Side-chain edits in a minibinder against Streptomyces chorismate mutase

The starting design is an 87-residue helical minibinder that sits against a chorismate mutase from Streptomyces.

Target sequence: MTRTADNASRIDQEREAIDTLDAHIIELLAQRAQVSSRIQKIRTDAGGPRTVFSREMEILARYRDGLGECGAQIAMNVLKLCRGAGALQPVAARPGGVAS

Starting binder sequence: MLEKLDKKVKKLNRKLEKVVAQYTTDEGLENIDTALWHNYNATAYAKDAKKSGKLDEKKMRKKLRKNQKAHRKLKKTLKKIKKRAAQ

Computed backbone of the complex, before any changes:
Amino acid sequence: MTRTADNASRIDQEREAIDTLDAHIIELLAQRAQVSSRIQKIRTDAGGPRTVFSREMEILARYRDGLGECGAQIAMNVLKLCRGAGALQPVAARPGGVAS
Amino acid sequence: MLEKLDKKVKKLNRKLEKVVAQYTTDEGLENIDTALWHNYNATAYAKDAKKSGKLDEKKMRKKLRKNQKAHRKLKKTLKKIKKRAAQ
């Protein structure tokens, strides 16, 4: 077993870990989109706004605090995903949580 | 200078909230995205400047202009949506 073959094997193991993390991230984003959709419906059924701008500002600040400026950019896309039409396929998750 | 800036940013925030609250359909979501980004950037920069006591006026004016432009576009798009809904 050569050092080059050992490095390729280690890289493959780390890529499997990345693939696992990405699956969890995608799942959490899908769950977040479902929660946001339910919140939007509750608000519109009560005659309120679909989107609360001040709340989305708070979410951007939270992502920036945790992940830096890249986190704020990530949050922009998370919010875009969650505001969009068409629900993502639901996962087995309990309702609850944070607006938009 | 910082006091005047803080008041201007807070005033724009209140105006944006009122306009965005009137959006009830999927139309104009990209304008909301743009307004959110520029308003966040102006607000965050003003907050950081207040904490540090350091302000780059040219940078702040650029951020305010982008925020105001996004606000005007939101208002314009909302008028078009309301006009079509009244037909």
């Amino acid at each position: 077993m050569t050092r080059t073959a050992d490095n390729a094997s280690r890289i493959d193991q780390e890529r499997e870990a990345i693939d696992t993390l990405d699956a969890h991230i995608i799942e959490l984003l899908a769950q977040r989109a479902q929660v946001s959709s339910r919140i939007q419906k509750i608000r519109t059924d009560a005659g309120g706004p679909r989107t609360v701008f001040s709340r989305e500002m708070e979410i951007l600040a939270r992502y920036r605090d945790g992940l830096g400026e890249c986190g704020a950019q990530i949050a922009m896309n998370v919010l875009k995903l969650c505001r969009g039409a068409g629900a993502l396929q639901p996962v087995a998750a309990r309702p609850g949580g944070v607006a938009s | 200078m910082l006091e005047k800036l803080d008041k201007k940013v807070k005033k724009l925030n209140r105006k944006l909230e009122k306009v965005v609250a009137q959006y009830t359909t999927d139309e104009g979501l990209e304008n909301i995205d743009t307004a959110l980004w520029h308003n966040y950037n102006a607000t965050a920069y003003a907050k950081d400047a207040k904490k540090s006591g350091k302000l780059d006026e040219k940078k702040m004016r650029k951020k305010l202009r982008k925020n105001q432009k996004a606000h005007r576009k939101l208002k314009k798009t909302l008028k078009k949506i309301k006009k079509r809904a009244a037909q």

All structures and outcomes are computed rather than measured, with each effect resting on how a structure prediction model rates the interface.

From the binder's first helix, Leu16, Glu17 and Val20 gather around target Phe53. The following loop meets target Arg50. The second helix lies across a largely nonpolar surface that includes target Met57, Leu60 and Met76, with salt bridges to target Arg83 and Arg64 on either side. Each design is made from and compared with the current lead, which at first is this starting design.

1. Asp26Gly + Ala35Leu alters a loop aspartate that pairs with target Arg50 and touches target Ala85, and a second-helix alanine that grazes target Phe53. The design is a poorer predicted binder. It has no reliable modelled placement, so the cause is uncertain: glycine removes a charge and may loosen the loop, while leucine may crowd the target ring.

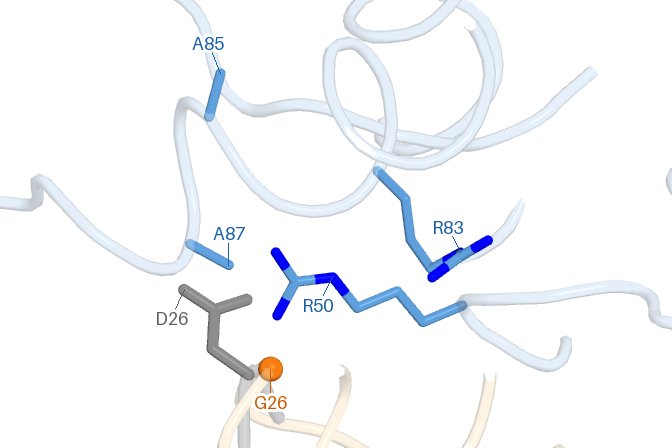
The binder's Asp26Gly edit is shown with the old residue in gray, the new one in orange, and target residues, including Arg50 and Ala85, in blue. In every panel, a dashed line is a polar contact in that particular model; the text follows the consensus of the predictions, so the two can differ.

2. Asp33Asn + Leu36Ile changes the second helix, where Asp33 forms a salt bridge with target Arg83 and rests on Lys80, and binder Leu36 nestles among target Phe53, Glu56, Met57, Leu60 and Met76. Predicted affinity falls, and the model cannot place the binder with confidence. Neutralizing the acid or moving a side-chain branch next to the backbone in a closely fitted site could each be responsible.

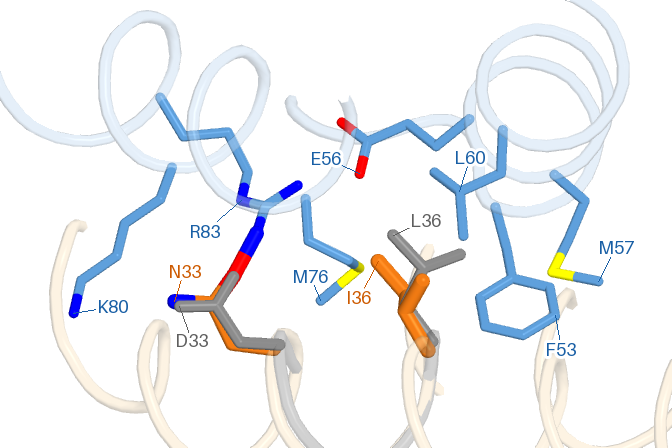
Asp33Asn + Leu36Ile appears with target Phe53, Met57, Leu60, Met76, Lys80 and Arg83.

3. Leu29Gln + Asn39Ala replaces two second-helix residues, a leucine lying against target Arg83 and an asparagine against target Phe53 and Met57. This is a much better predicted binder and becomes the current lead. Gln29 keeps the leucine's contact and adds a hydrogen bond to target Arg50, while Ala39 retains both nonpolar neighbors. An amide plausibly suits the space between two arginines, and helix-favoring alanine avoids burying a polar group, though the two contributions cannot be separated.

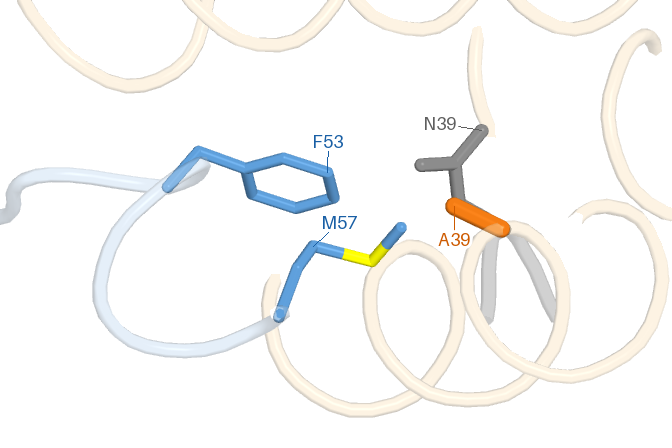
Asn39Ala is drawn beside target Phe53 and Met57.

4. Ala21Met + Ala44Trp enlarges a first-helix alanine that touches target Pro49 and a second-helix alanine just within reach of target Arg64. Predicted affinity falls sharply. Both new side chains rest on those same partners, but binder Asp48 loses its salt bridge to Arg64. The indole may interfere with that pairing, or methionine may be too large beside the target loop.

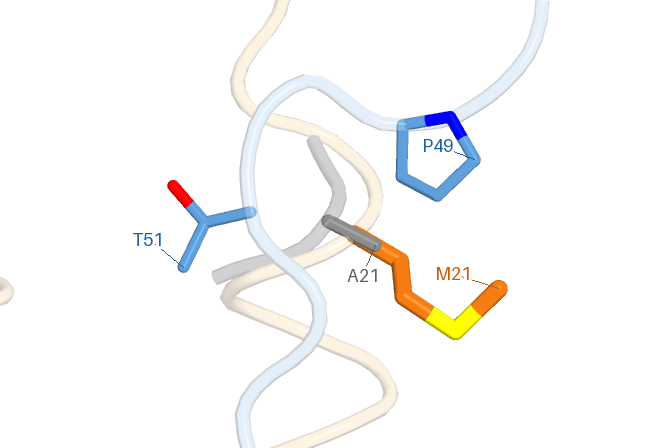
Ala21Met is shown near target Pro49 and Thr51.

5. Ala21Met + Asp48Glu combines the same edit beside target Pro49 with a lengthening of the second-helix acid that pairs with target Arg64. The combination is expected to hurt considerably. Met21 still meets the proline, whereas Glu48 only brushes the arginine. This design and the previous one share both Met21 and a lost salt bridge, so either could underlie the decline.

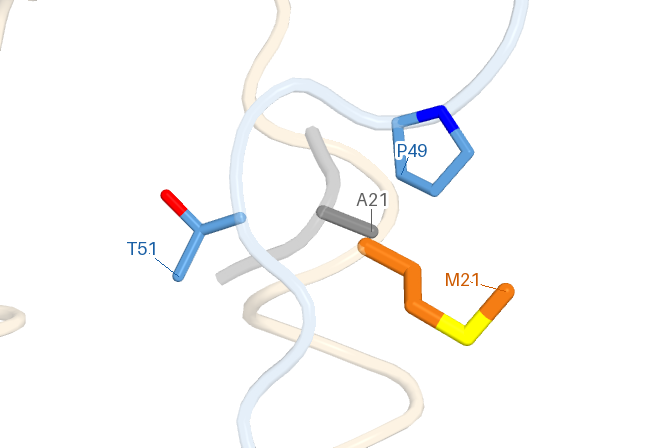
Target Pro49 and Thr51 accompany the Ala21Met edit in this design.

6. Thr25Gln + Thr43Leu changes a loop threonine whose backbone hydrogen-bonds to target Arg50 and a second-helix threonine resting on target Met57. The result is a much poorer predicted binder. Leu43 keeps the methionine contact, but Gln25 scarcely reaches Arg50. Binder Glu17 also loses its bond to the target Phe53 backbone, and binder Ala21 its contact with target Pro49, suggesting a disturbed fit along this stretch of the target.

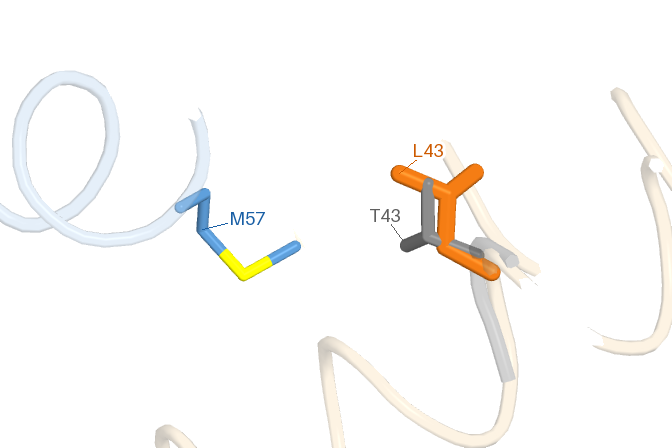
Thr43Leu is pictured with target Met57.

7. Tyr40Phe + Ala44Met edits a second-helix tyrosine lying on target Leu60, Ala61, Arg64 and Ala72, and the alanine at the fringe of Arg64. Predicted affinity is essentially unchanged, and the current lead stays. Phe40 keeps the ring's contacts and adds target Met57, while Met44 settles against the arginine. The tyrosine hydroxyl seems dispensable, unless the edits offset each other.

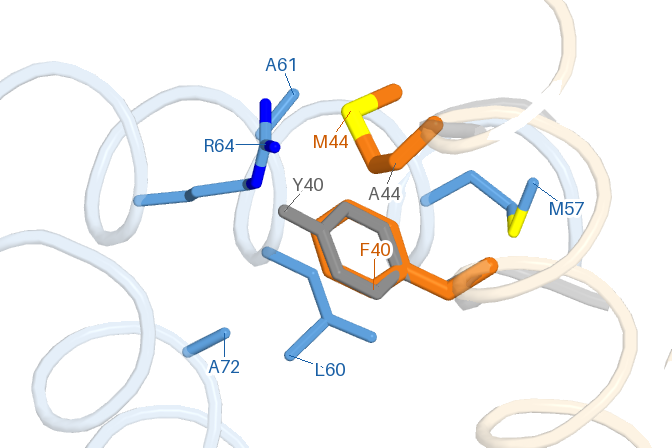
Tyr40Phe + Ala44Met appears among target Met57, Leu60, Ala61, Arg64 and Ala72.

8. Tyr40Asp + Leu55Phe replaces the same tyrosine, beside target Leu60 and Arg64, and a loop leucine with no persistent target contact. Predicted affinity rises, and both edits pass into the current lead. Asp40 touches Leu60 and forms a salt bridge with Arg64, which also gains a hydrogen bond with binder Asn41 and packing from binder Ala44. Binder Lys47 now pairs with target Asp65, while binder Asp48 gives up its bridge and Thr43 loosens from target Met57. This reorganized polar network is the likely benefit, although Phe55, still without a lasting contact, could act indirectly.

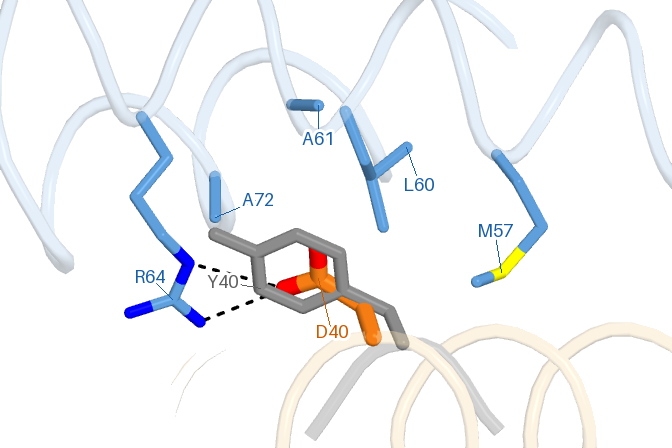
Tyr40Asp is shown with target Met57, Leu60, Ala61, Arg64 and Ala72.

9. Leu16Gly + Gln29Tyr removes a leucine lying against target Phe53 and replaces the glutamine that bonds to target Arg50 and touches Arg83. The pair is expected to hurt greatly. Tyr29 preserves both interactions, but Gly16 hardly meets Phe53, and binder Leu36 loses target Leu60. Glycine is the likelier cause, since it strips nonpolar cover from the ring and tends to destabilize helices.

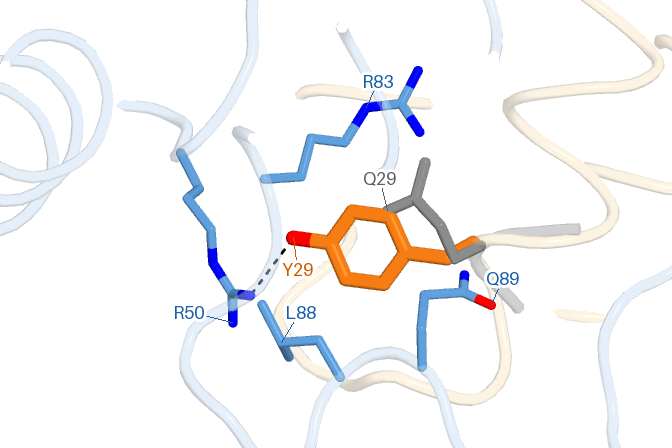
Gln29Tyr is drawn near target Arg50 and Arg83, with the old binder superimposed on the new pose.

10. Gln29Leu + Asp40Phe exchanges the hydrogen-bond partner of target Arg50 and the salt-bridge partner of target Arg64 for nonpolar residues. The design is a poorer predicted binder. Leu29 only skims target Arg83, and Phe40 spreads over target Leu60, Ala61, Arg64 and Ala72. On the binder, Thr43 and Asp48 regain their earlier contacts, but Asn41 and Lys47 lose their polar links and Ala35 its packing against target Phe53. Both sites appear to prefer polar partners, though neither is tested alone.

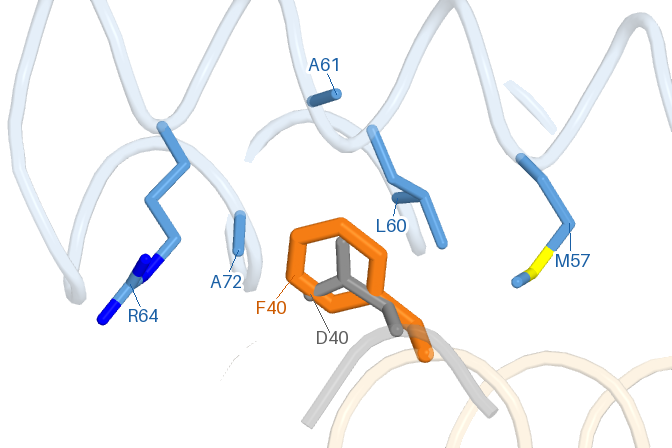
Asp40Phe is seen alongside target Leu60, Ala61, Arg64 and Ala72.

11. Gln29Trp + Ile32Val alters the glutamine between target Arg50 and Arg83 and a second-helix isoleucine in faint contact with target Phe53. Predicted affinity falls. Trp29 lies against target Arg50, Thr51 and Arg83 without the hydrogen bond, Val32 remains marginal, and binder Ala35 loses its packing against Phe53. Extra surface at position 29 apparently fails to make up for these losses.

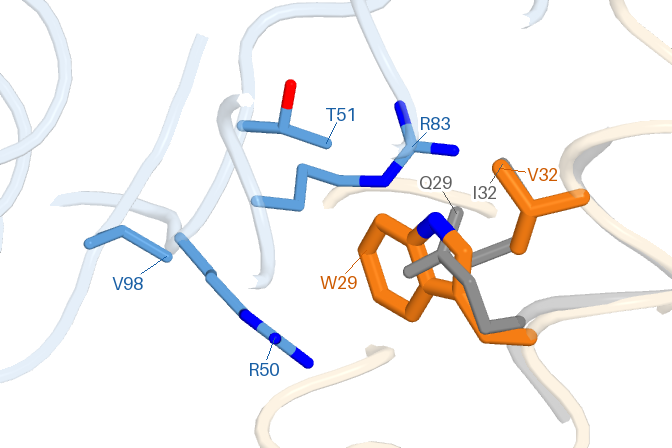
Gln29Trp + Ile32Val is displayed with target Arg50, Thr51 and Arg83.

12. Asn13Trp + Ile32Trp places indoles at two positions that lightly touch target Phe53, with first-helix Asn13 also near target Met57. This gives a far poorer predicted binder. Trp13 contacts target Phe53, Ser54 and Met57, and Trp32 contacts target Thr51, Val52 and Phe53 and hydrogen-bonds to Glu56. However, the binder shifts, its Val20 leaves target Thr51 and Phe53, and its Gln29 loses the bond to target Arg50. The bulky rings probably win their contacts by displacing a better arrangement.

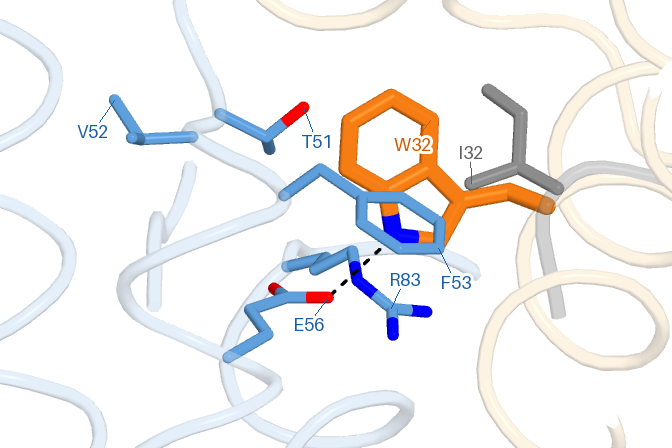
Ile32Trp is shown with target Thr51, Val52, Phe53 and Glu56.

13. Trp37Glu + Thr43Trp replaces a second-helix tryptophan resting on target Ala72, Gln73 and Met76, and a threonine now only glancing off target Met57. Predicted affinity falls steeply, and no dependable binding geometry emerges. Putting a charge in place of the broad indole may forfeit important packing, though added bulk at position 43 could also contribute.

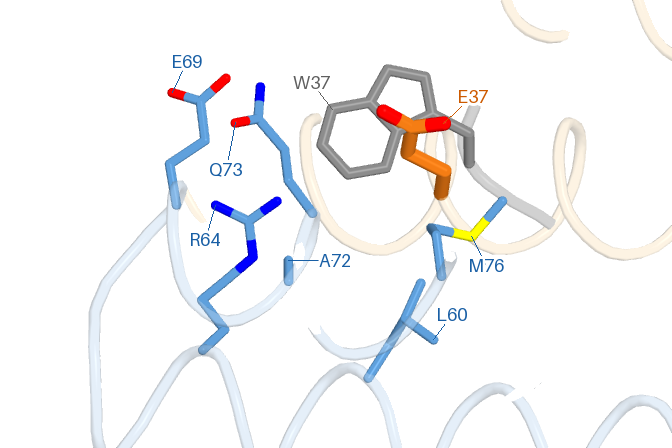
Trp37Glu appears near target Ala72, Gln73 and Met76, with the variant overlaid on the earlier design's pose.

14. Glu17Asp + Ala21Leu shortens the glutamate that hydrogen-bonds to the backbone of target Phe53 and Ser54 and to the serine side chain, and enlarges an alanine bordering target Pro49 and Thr51. These edits are expected to hurt. Asp17 holds Ser54 but loses Phe53, Leu21 meets target Pro49 and Val52, and binder Gln29 loses its bond to target Arg50. Aspartate may be too short to cap the start of the target helix fully, and leucine may nudge the adjoining loop.

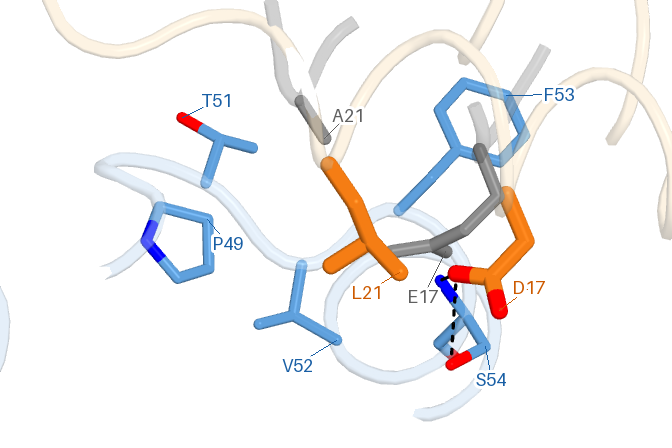
Glu17Asp + Ala21Leu is drawn with target Pro49, Val52, Phe53 and Ser54.

15. Asn13Trp + Trp37Asn edits the asparagine at the edge of target Phe53 and Met57 and the tryptophan covering target Ala72, Gln73 and Met76. The design is a much poorer predicted binder, and its placement is too uncertain to assign contacts. Both designs lacking Trp37 fare badly, consistent with a need for its ring, but so do both carrying Trp13.

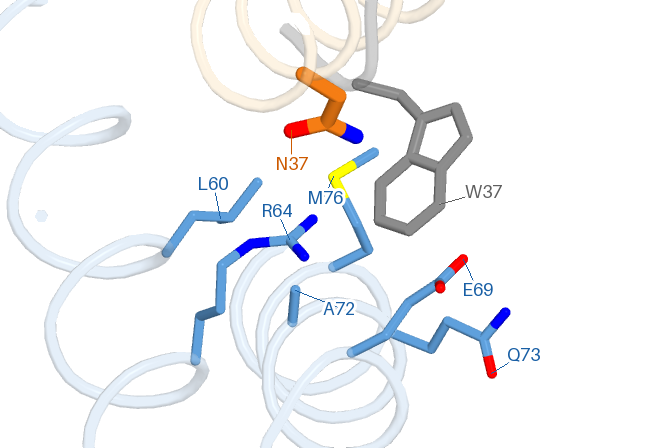
Trp37Asn is shown beside target Ala72, Gln73 and Met76, with the variant mapped onto the earlier design's pose.

16. Val20Lys + Gln29Ser changes the valine against target Thr51 and Phe53 and the glutamine spanning target Arg50 and Arg83. Predicted affinity falls a long way, leaving no trustworthy model of the complex. Lysine would bring a charge to a nonpolar contact, and serine may be too short to reach Arg50, but both explanations are conjectural.

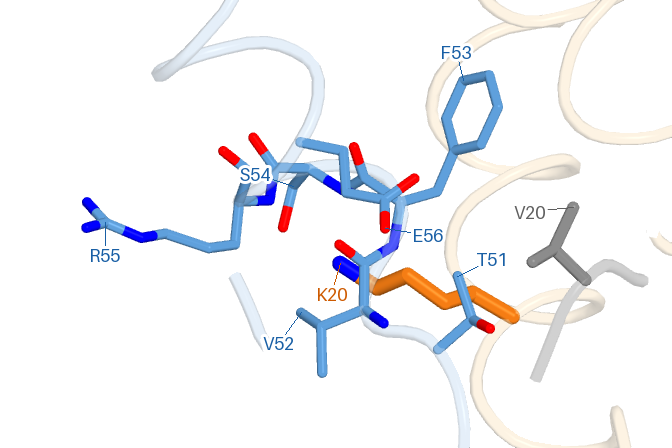
Val20Lys is pictured near target Thr51 and Phe53, with the variant superimposed on the earlier design's pose.

The best design overall is design 8, which carries Leu29Gln + Asn39Ala + Tyr40Asp + Leu55Phe. It is a far better predicted binder than the starting design, and its interface is modelled with confidence.

Final binder sequence: MLEKLDKKVKKLNRKLEKVVAQYTTDEGQENIDTALWHADNATAYAKDAKKSGKFDEKKMRKKLRKNQKAHRKLKKTLKKIKKRAAQ

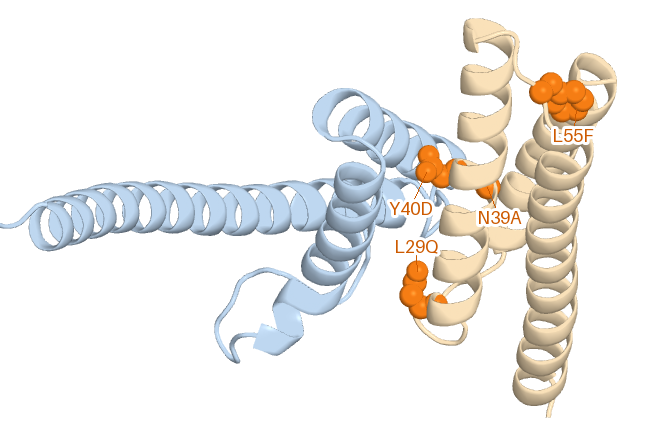
The whole final complex is shown with the target in pale blue, the binder in pale orange, and side chains that differ from the start as orange spheres.

Because the edits come in pairs, preferences at single positions remain inferences. The predictions favor a closely fitted nonpolar center: binder Leu16, Val20, Ala35, Leu36 and Ala39 around target Phe53, with Leu36 extending to target Met57, Leu60 and Met76, and the large ring of binder Trp37 over target Ala72, Gln73 and Met76.

Around that center, they favor polar partners of suitable length. Binder Glu17 reaches the backbone of target Phe53 and Ser54, binder Gln29 and the Thr25 backbone engage target Arg50, and binder Asp33 pairs with target Arg83. At the other end, binder Asp40 and Asn41 hold target Arg64, and binder Lys47 meets target Asp65. The predictions disfavor designs that strip or charge the nonpolar contacts, shorten Glu17, trade the arginines' polar partners for hydrophobic ones, or add bulk at binder positions 13, 21 and 32, even when the larger side chain touches more of the target.